# Fitting a nanobody to thiamine monophosphate synthase

A site lined with charged loops and nonpolar strands poses a chemical problem: a binder must displace water from the nonpolar surface while finding partners for the polar groups it buries. Thiamine monophosphate synthase from Peptoclostridium litorale presented such a site to a 120-residue nanobody. All structures and binding outcomes here were computed, and none was measured in an experiment.

Target sequence: MIGDTGMIIVVSSSSICKVDISKCLLESAKGGADYIMIREKRLSKEALLELSLEVSKAIGEHGTKLIVNSDVYAAKQVGAHAVHLSFGDFMSLDRDRMMNIKKFMKIGVSIHSAEEASRAEHFGADYILAGHIFHTNCKAGIEPRGIEFIKDIKDIVNIPLFAIGGINSSNITSAIDAGADGAAVMSIVMESNSPRGEVEKLKTACRASGKIDTANV

Starting nanobody: EVQLVESGGGLVQPGGSLRLSCAASGFDTSNFNMAWFRQAPGKEREFVAESSIYGRLFYGASVVGRFTMSRDDSKNTVYLQMNSLRAEDTAVYYCAADDIERFDSGYAYWGQGTLVTVSS

This is the structural model for those sequences.
């Protein structure tokens, strides 16, 4: 039985991926990723759909579910588990359009404040991505929100929260202990020579439960 | 203040060449994926080229083999060398910057664009 203490979303980026993106995502699924999010901003709608179909077939044997970023049409055509939207795009939907999407899939929403999280939940989001939690090696100058941001959001919403931004096997347990239901990762997996191994480390760290010393913040 | 300013557009004959530049201010290009897009009249914006923060290059299918993107982060500038131009390349060309740590939307910054016209 797989533990329920933390779910991992692997977010694609062919721009920074060391190997073929489809192979990287398949290896991530083999490593135990719960979800794969296809996020490829430069692809045409048709190219995005083609990649999503290829990945969906490859990961399905491993129990990994597909999320498609932004493109509701592609998500529907591939039978994705969820479509992921920006807060602005989500809140721009009218209720009829939102309910039509929800006939076919879950809707995830990126948020950057507790206020946005509350509004997304009330409007009908099924899960949220909350970032930027930790400092990242790839980008100087971005101020991390820290684990208190997770606690603040979980105090006012009940839908699943995935922490994003600077997550690795050393800090993921502090995000989970603060109340996150899981985490989303991109760079640490995309840039790895062993995407499978990176995801295995993350899943193992999620299973390690316990209180986290404040020195990690 | 953040700005992306494109230059180098103009009128060119089929088969000719142009080099576009995009000068950035208000942020450090070394921390961003930098990209070129174009939009022809009445058409959707189309991806042209991208240079990742690690120097990997990606091209749209319609321009691969003809266009070359480069970046010089010490000058906070990116370039697009356009060779073997065709009438179909006529468009406004935009420079864009992708903040790779924000997953909720497209490119964070856009230039005003520079017009390229390929005409006999």
């Amino acid at each position: 039985m797989i533990g329920d203490t933390g779910m991992i979303i692997v977010v694609s980026s062919s721009s920074i991926c060391k190997v073929d993106i489809s192979k990287c995502l398949l290896e991530s699924a083999k490593g135990g990723a719960d979800y794969i999010m296809i996020r490829e901003k430069r692809l045409s709608k048709e190219a995005l759909l083609e990649l999503s179909l290829e990945v969906s077939k490859a990961i399905g044997e491993h129990g990994t579910k597909l999320i498609v970023n932004s493109d509701v049409y592609a998500a529907k055509q591939v039978g994705a588990h969820a479509v992921h939207l920006s807060f602005g795009d989500f809140m721009s939907l009218d209720r009829d359009r939102m309910m039509n999407i929800k006939k076919f899939m879950k809707i995830g929403v990126s948020i950057h404040s507790a206020e946005e999280a509350s509004r997304a939940e009330h409007f009908g989001a099924d899960y949220i991505l909350a970032g930027h939690i930790f400092h990242t090696n790839c980008k100087a100058g971005i101020e991390p929100r820290g684990i208190e941001f997770i606690k603040d959001i979980k105090d006012i919403v009940n839908i699943p929260l995935f922490a994003i931004g600077g997550i690795n096997s050393s800090n993921i347990t502090s995000a989970i202990d603060a109340g996150a239901d899981g985490a989303a990762v991109m760079s640490i997996v995309m840039e790895s020579n062993s995407p499978r191994g990176e995801v295995e480390k993350l899943k193992t760290a999620c299973r390690a439960s316990g209180k986290i010393d404040t020195a990690n913040v | 203040e953040v700005q992306l300013v494109e230059s180098g557009g103009g009128l060119v004959q089929p088969g000719g060449s142009l080099r576009l530049s995009c000068a950035a201010s208000g942020f450090d290009t070394s921390n961003f994926n930098m990209a070129w897009f174009r939009q022809a009249p009445g058409k959707e914006r189309e991806f042209v080229a991208e240079s990742s923060i690690y120097g990997r290059l990606f091209y749209g299918a319609s321009v691969v083999g003809r266009f070359t993107m480069s970046r010089d982060d010490s000058k906070n500038t990116v370039y697009l060398q356009m060779n073997s131009l065709r009438a179909e390349d006529t468009a406004v060309y935009y420079c864009a910057a992708d903040d790779i740590e924000r997953f909720d939307s497209g490119y964070a910054y856009w230039g005003q664009g520079t017009l390229v016209t390929v005409s006999s």

Residues are numbered sequentially along each chain, not by an antibody scheme. Each trial altered the template, meaning the best design so far, and was compared with it. All changes were in the nanobody's binding loops, CDR1, CDR2 and CDR3.

## Trial 1: Ser52Leu, Phe58His, Glu101Lys

Ser52Leu and Phe58His in CDR2, with Glu101Lys in CDR3, were predicted to bind worse. In the template, Ser52 hydrogen-bonded to the backbone of target Ser15, Phe58 lay against target Ser14, Ser15 and Arg42, and Glu101 touched target Thr136 and Lys139. The variant could not be placed reliably. Losing a hydroxyl or putting a positive charge near Lys139 might have hurt, but the effects could not be separated.

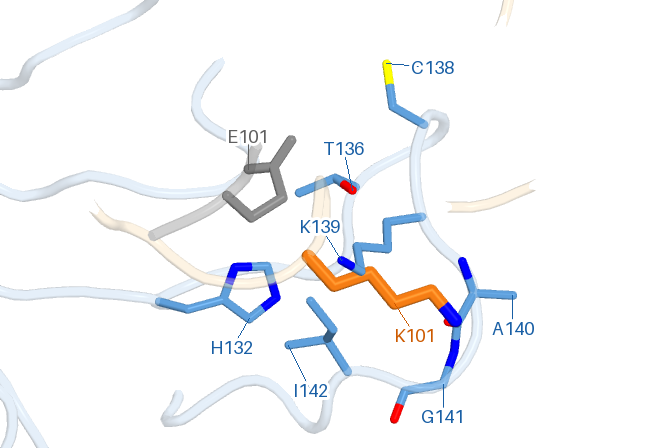
Glu101Lys, overlaid on the earlier design's pose near target Thr136 and Lys139, with the old side chain gray, the new one orange and target residues blue. Each close-up shows one of several predicted models, with close polar atoms joined by dashes; the text counts only contacts that most of the models share.

## Trial 2: Asn31Asp, Arg102Thr, Ser105Tyr

Combining Asn31Asp in CDR1 with Arg102Thr and Ser105Tyr in CDR3 gave worse predicted binding. Arg102 had rested on target His112 and made a backbone hydrogen bond to target Arg39, while Asn31 and Ser105 only grazed the target. No dependable binding mode emerged, leaving the cause open.

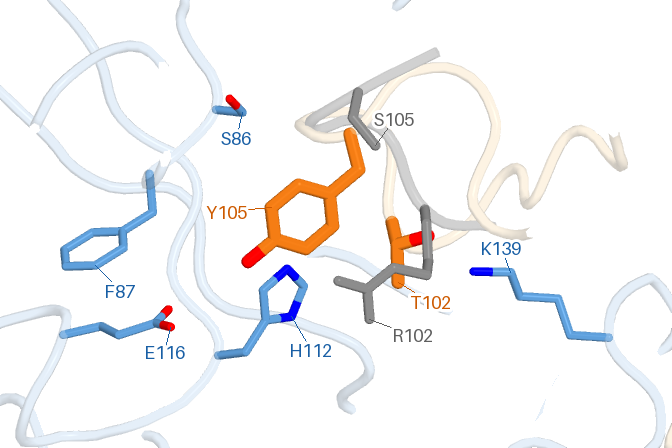
Ser105Tyr and Arg102Thr, with target Ser86, Phe87, His112, Glu116 and Lys139.

## Trial 3: Ser105Arg

Ser105Arg alone was predicted to bind worse. The serine had brushed target Lys41 and Ser86, and the variant's position was uncertain. A long cationic side chain may have been hard to accommodate near Lys41 in this template.

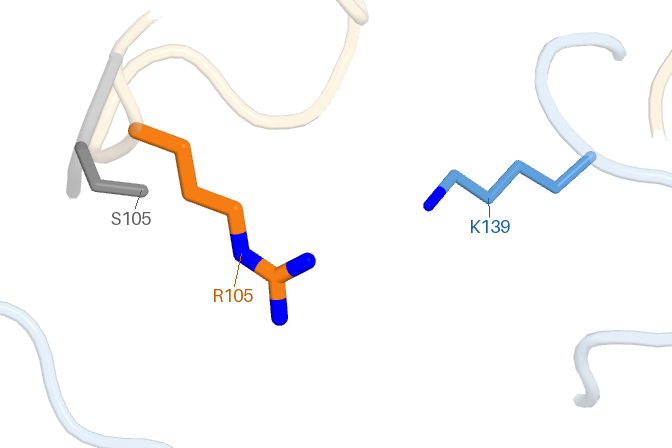
Ser105Arg, with target Lys139.

## Trial 4: Asp28Thr, Arg56Lys, Ile100Pro

Asp28Thr in CDR1, Arg56Lys in CDR2 and Ile100Pro in CDR3 were together predicted to bind better, and all three entered the template. Lys56 kept the arginine's hydrogen bond to the backbone of target Cys17 and added one to that of Ser14. Where Ile100 had hardly met the target, Pro100 made a backbone hydrogen bond to target Arg39, as did the neighbouring Asp99.

Proline restricts backbone motion and may have steadied the loop. Position 28 had no lasting contact before or after, and no single change could be credited.

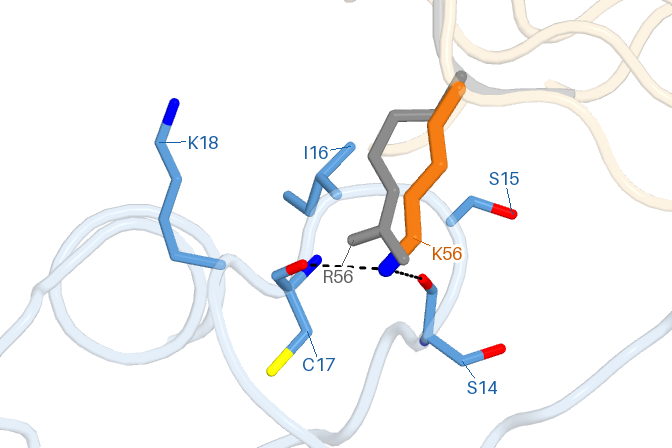
Arg56Lys, with target Ser14 through Lys18.

## Trial 5: Glu101Ala, Gly106Asn

The CDR3 pair Glu101Ala and Gly106Asn was predicted to bind worse. In this template, Glu101 hydrogen-bonded to target Ser187, and the Gly106 backbone to target Lys41. Alanine cannot make that side-chain bond, and asparagine allows fewer backbone shapes than glycine. Either could have mattered, but there was no trustworthy pose to inspect.

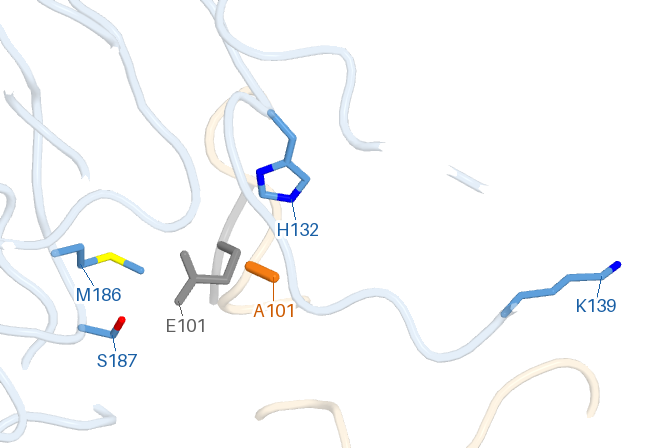
Glu101Ala, with target His132, Lys139, Met186 and Ser187.

## Trial 6: Phe32Gly, Asn33Ile, Tyr54Met

With Phe32Gly and Asn33Ile in CDR1 and Tyr54Met in CDR2, predicted binding was far worse, and no clear pose was found. Tyr54 had covered target Ile16 and hydrogen-bonded to target Glu191, a double role that methionine cannot fill. Phe32 and Asn33 had little contact with the target, though replacing them might have disturbed the shape of CDR1.

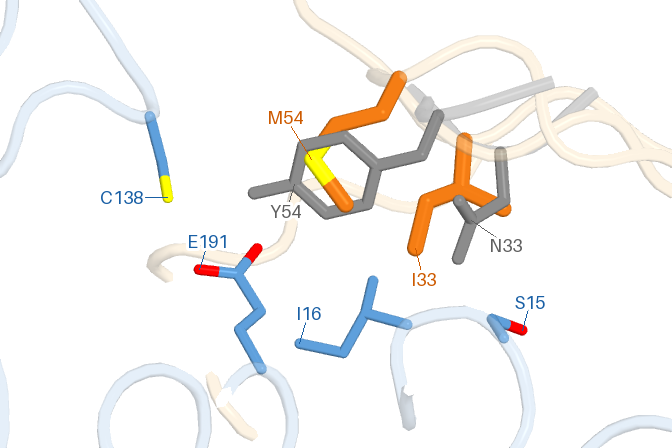
Tyr54Met and Asn33Ile, with target Ser15, Ile16, Cys138 and Glu191.

## Trial 7: Phe32Ile, Asp99Asn

The variant carrying Phe32Ile and Asp99Asn was predicted to bind worse. Asp99 had formed a salt bridge with target Lys139 and a backbone hydrogen bond to target Arg39, whereas neutral Asn99 merely leaned on target Cys138. Hydrogen bonds from Pro100 to Arg39 and from Ser105 to target Asp89 also disappeared. The missing charge was a plausible cause, although Ile32, despite having no steady contact, could have contributed.

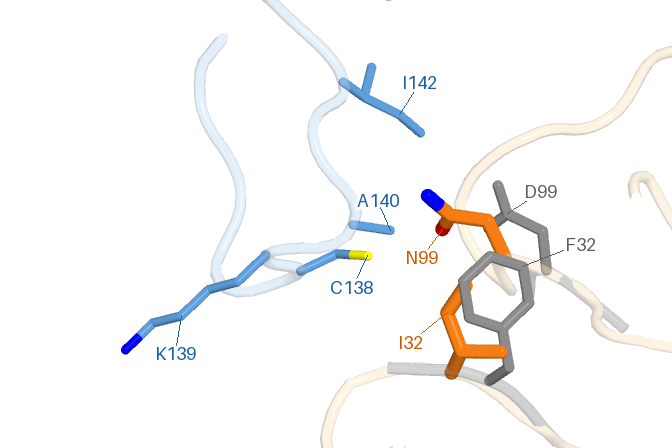
Asp99Asn and Phe32Ile, with target Cys138, Lys139, Ala140 and Ile142.

## Trial 8: Glu101Tyr

Glu101Tyr was predicted to bind far better, and the variant became the template. The glutamate had hydrogen-bonded to target Ser187. The tyrosine nestled against target Ile16, Asn137, Ser187 and Glu191, and hydrogen-bonded to Glu191. It probably suited this spot because its ring could cover nonpolar surface while its hydroxyl donated to a carboxylate.

The pose also shifted. Phe32 reached target Lys139 and Asn33 bonded to target Ser15, while Asp99 and Pro100 lost their backbone bonds to target Arg39.

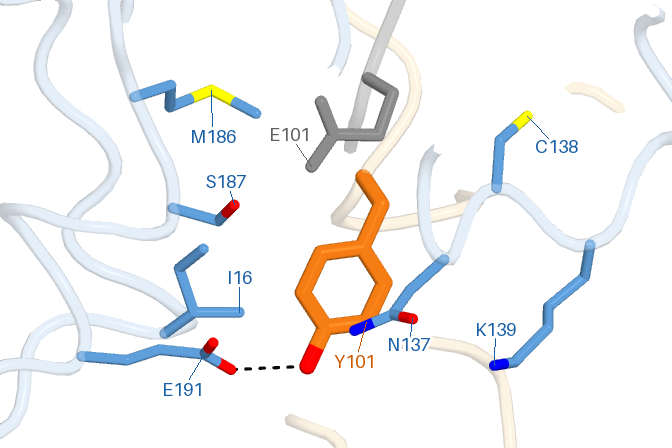
Glu101Tyr, with target Ile16, Asn137, Ser187 and Glu191.

## Trial 9: Tyr101Arg

Tyr101Arg led to worse predicted binding. Arginine formed a salt bridge with target Glu191 but gave up the ring's broad packing, and Asn31 and Asp99 no longer packed against target Lys139. Pairing charges apparently could not replace a close aromatic fit, so Tyr101 stayed.

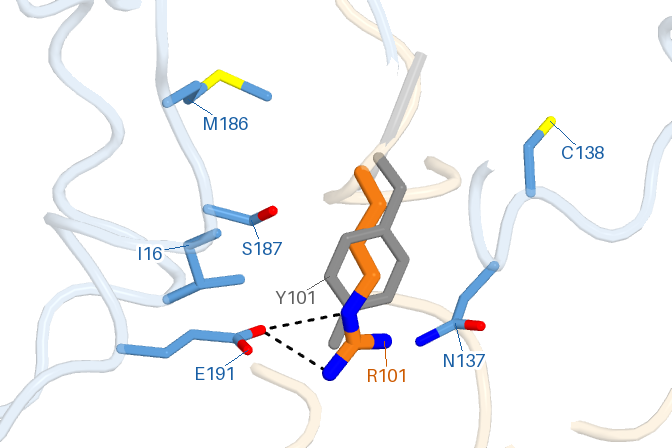
Tyr101Arg, with target Ile16, Asn137, Ser187 and Glu191.

## Trial 10: Ser52Thr, Asp99Phe

Ser52Thr with Asp99Phe was predicted to bind far worse. Thr52 still touched target Ser15 but lost the hydrogen bond to its backbone. Phe99 lay against target Cys138 and Ala140 without the aspartate's hydrogen bonds to the backbone of Lys139 and Ala140, and Lys56 let go of target Cys17. Phe103 gained packing on target Val11, Met37 and His84, which seemingly did not make up for the lost polar contacts.

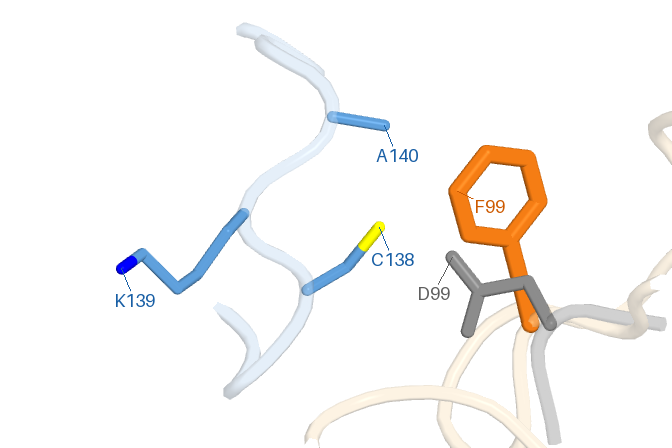
Asp99Phe, with target Cys138, Lys139 and Ala140.

## Trial 11: Ser52Leu, Lys56Ser, Asp104Gln

Predicted binding was far worse for Ser52Leu, Lys56Ser and Asp104Gln together. Each replaced a hydrogen-bonding residue: Ser52 had bonded to target Ser15, Lys56 to target Ser14 and Cys17, and Asp104 to target His112. Leucine lacks a hydroxyl, serine lacks lysine's reach, and glutamine lacks a charge. Without a credible pose, the loss could not be apportioned.

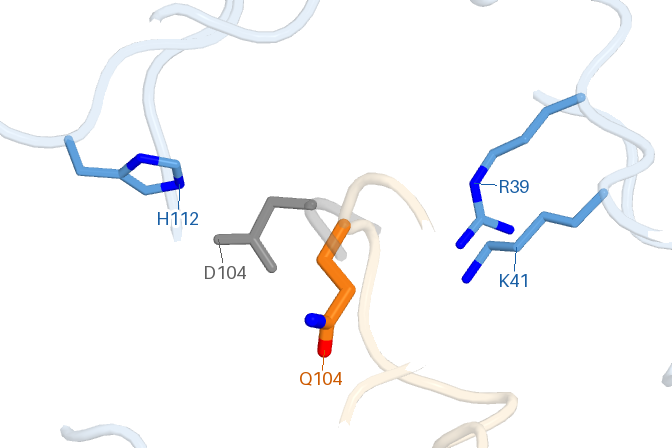
Asp104Gln, with target Arg39, Lys41 and His112.

## Trial 12: Phe32Tyr, Ser105Arg

Phe32Tyr and Ser105Arg were jointly predicted to bind better, and both were carried forward. Tyr32 rested on target Lys139 as phenylalanine had, and Arg105 kept the serine's backbone hydrogen bonds to target Arg39 and Lys41. The gains appeared elsewhere, as Asp98 packed against Lys41 and the Arg102 backbone bonded to it.

The new side chains' own contacts did not explain the result. Ser105Arg had fared worse in trial 3, so the altered template or the accompanying Tyr32 may have made the difference.

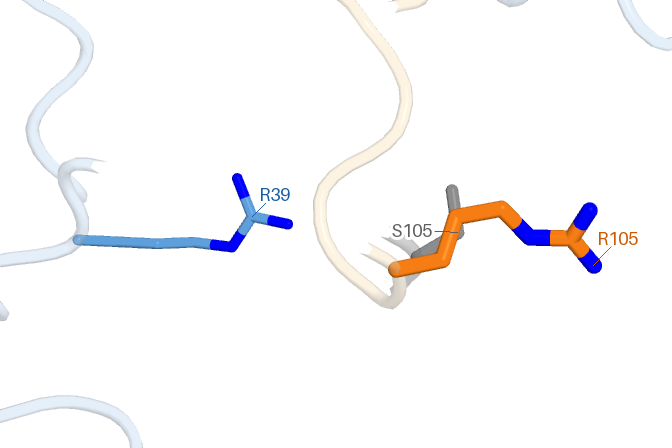
Ser105Arg, with target Arg39.

## Trial 13: Lys56Thr, Tyr101Arg, Arg105Tyr

Lys56Thr, Tyr101Arg and Arg105Tyr produced a variant predicted to bind far worse, with no reliable placement. It removed both the lysine that held target Ser14 and Cys17 and the ring lying against target Ile16 and Glu191. Tyr101Arg had already been unfavorable alone and probably contributed, while the other two changes were never isolated.

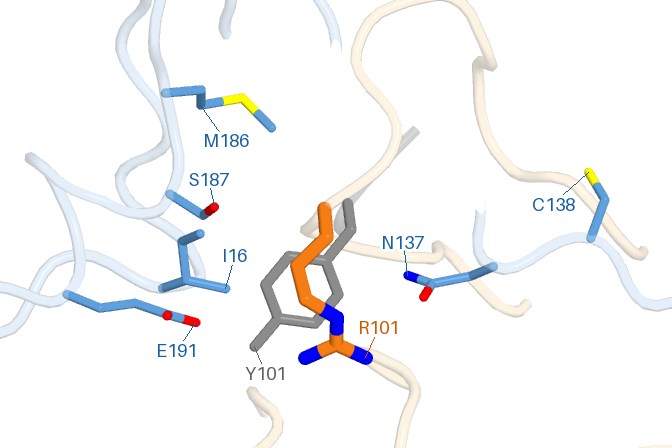
Tyr101Arg, with target Ile16, Asn137, Met186 and Glu191.

## Trial 14: Arg102Asp

Arg102Asp was predicted to bind about as well as the template, and was not kept. Aspartate retained the backbone hydrogen bonds to target Arg39 and Lys41, and traded packing on target Cys138 and Ile142 for a salt bridge with Lys139. Glu50 gained a salt bridge with target Arg42, but Asp99 lost its bond to the Lys139 backbone. The gains and losses appeared to cancel.

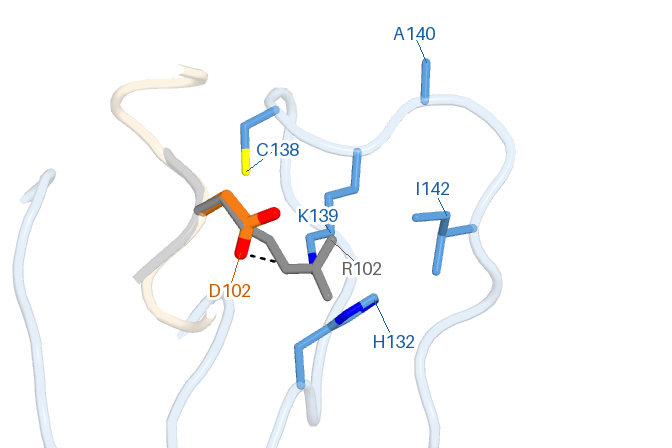
Arg102Asp, with target Cys138, Lys139 and Ile142.

## Trial 15: Asn31Gly, Arg102Asp

Asn31Gly together with Arg102Asp was predicted to bind better, and both were kept. Asn31 had packed against target Lys139, whereas Gly31 hydrogen-bonded to it through the backbone. Asp102 touched target Cys138 and kept the backbone bond to Lys41, though not to Arg39. Asp99 gained a salt bridge with Lys139 and a backbone bond to Lys41.

Since Arg102Asp alone had made little difference, the gain pointed to Gly31, at least alongside Asp102. Its flexibility may have let the backbone approach Lys139.

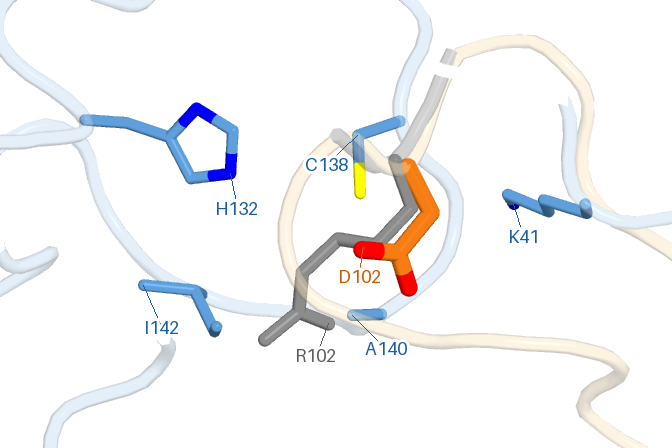
Arg102Asp, with target Lys41, His132, Cys138 and Ile142.

## What the target wants from a binder

The best design came from trial 15 and carried Asp28Thr, Asn31Gly, Phe32Tyr, Arg56Lys, Ile100Pro, Glu101Tyr, Arg102Asp and Ser105Arg. It was predicted to bind far better than the start, with a confidently modelled interface.

Final nanobody: EVQLVESGGGLVQPGGSLRLSCAASGFTTSGYNMAWFRQAPGKEREFVAESSIYGKLFYGASVVGRFTMSRDDSKNTVYLQMNSLRAEDTAVYYCAADDPYDFDRGYAYWGQGTLVTVSS

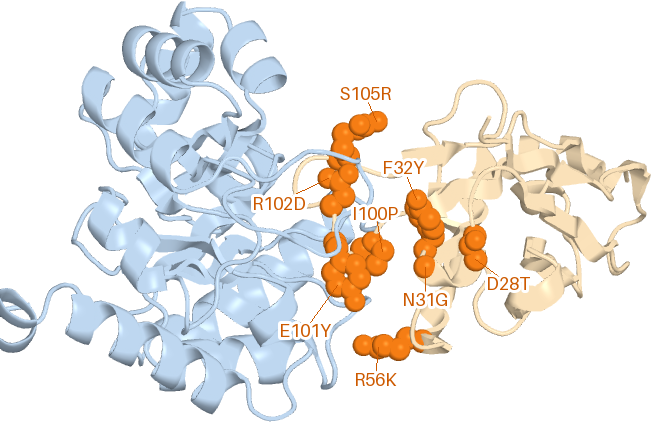
The whole final complex, with the target pale blue, the binder pale orange and side chains that differ from the start as orange spheres.

The predictions favored tyrosine at binder position 101, the clearest single gain, where it joined Tyr54 in covering target Ile16 and bonding to Glu191. They also favored small Ser52 and long Lys56 as hydrogen-bond partners for the target backbone from Ser14 to Cys17. Phe103, never varied, covered target Val11, Met37, Leu129 and Ile164.

The target's positive residues were met by binder carboxylates: Glu50 at Arg42, Asp98 at Lys41 and Asp99 at Lys139, the last aided by the Gly31 backbone. Positions 102 and 105 hydrogen-bonded through their backbones, and their side-chain preferences seemed to depend on context.

The predictions argued against trading Tyr101 for a salt bridge. Less firmly, because these changes came in groups, they argued against enlarging Ser52, shortening Lys56, replacing Tyr54 or removing the charge of Asp99.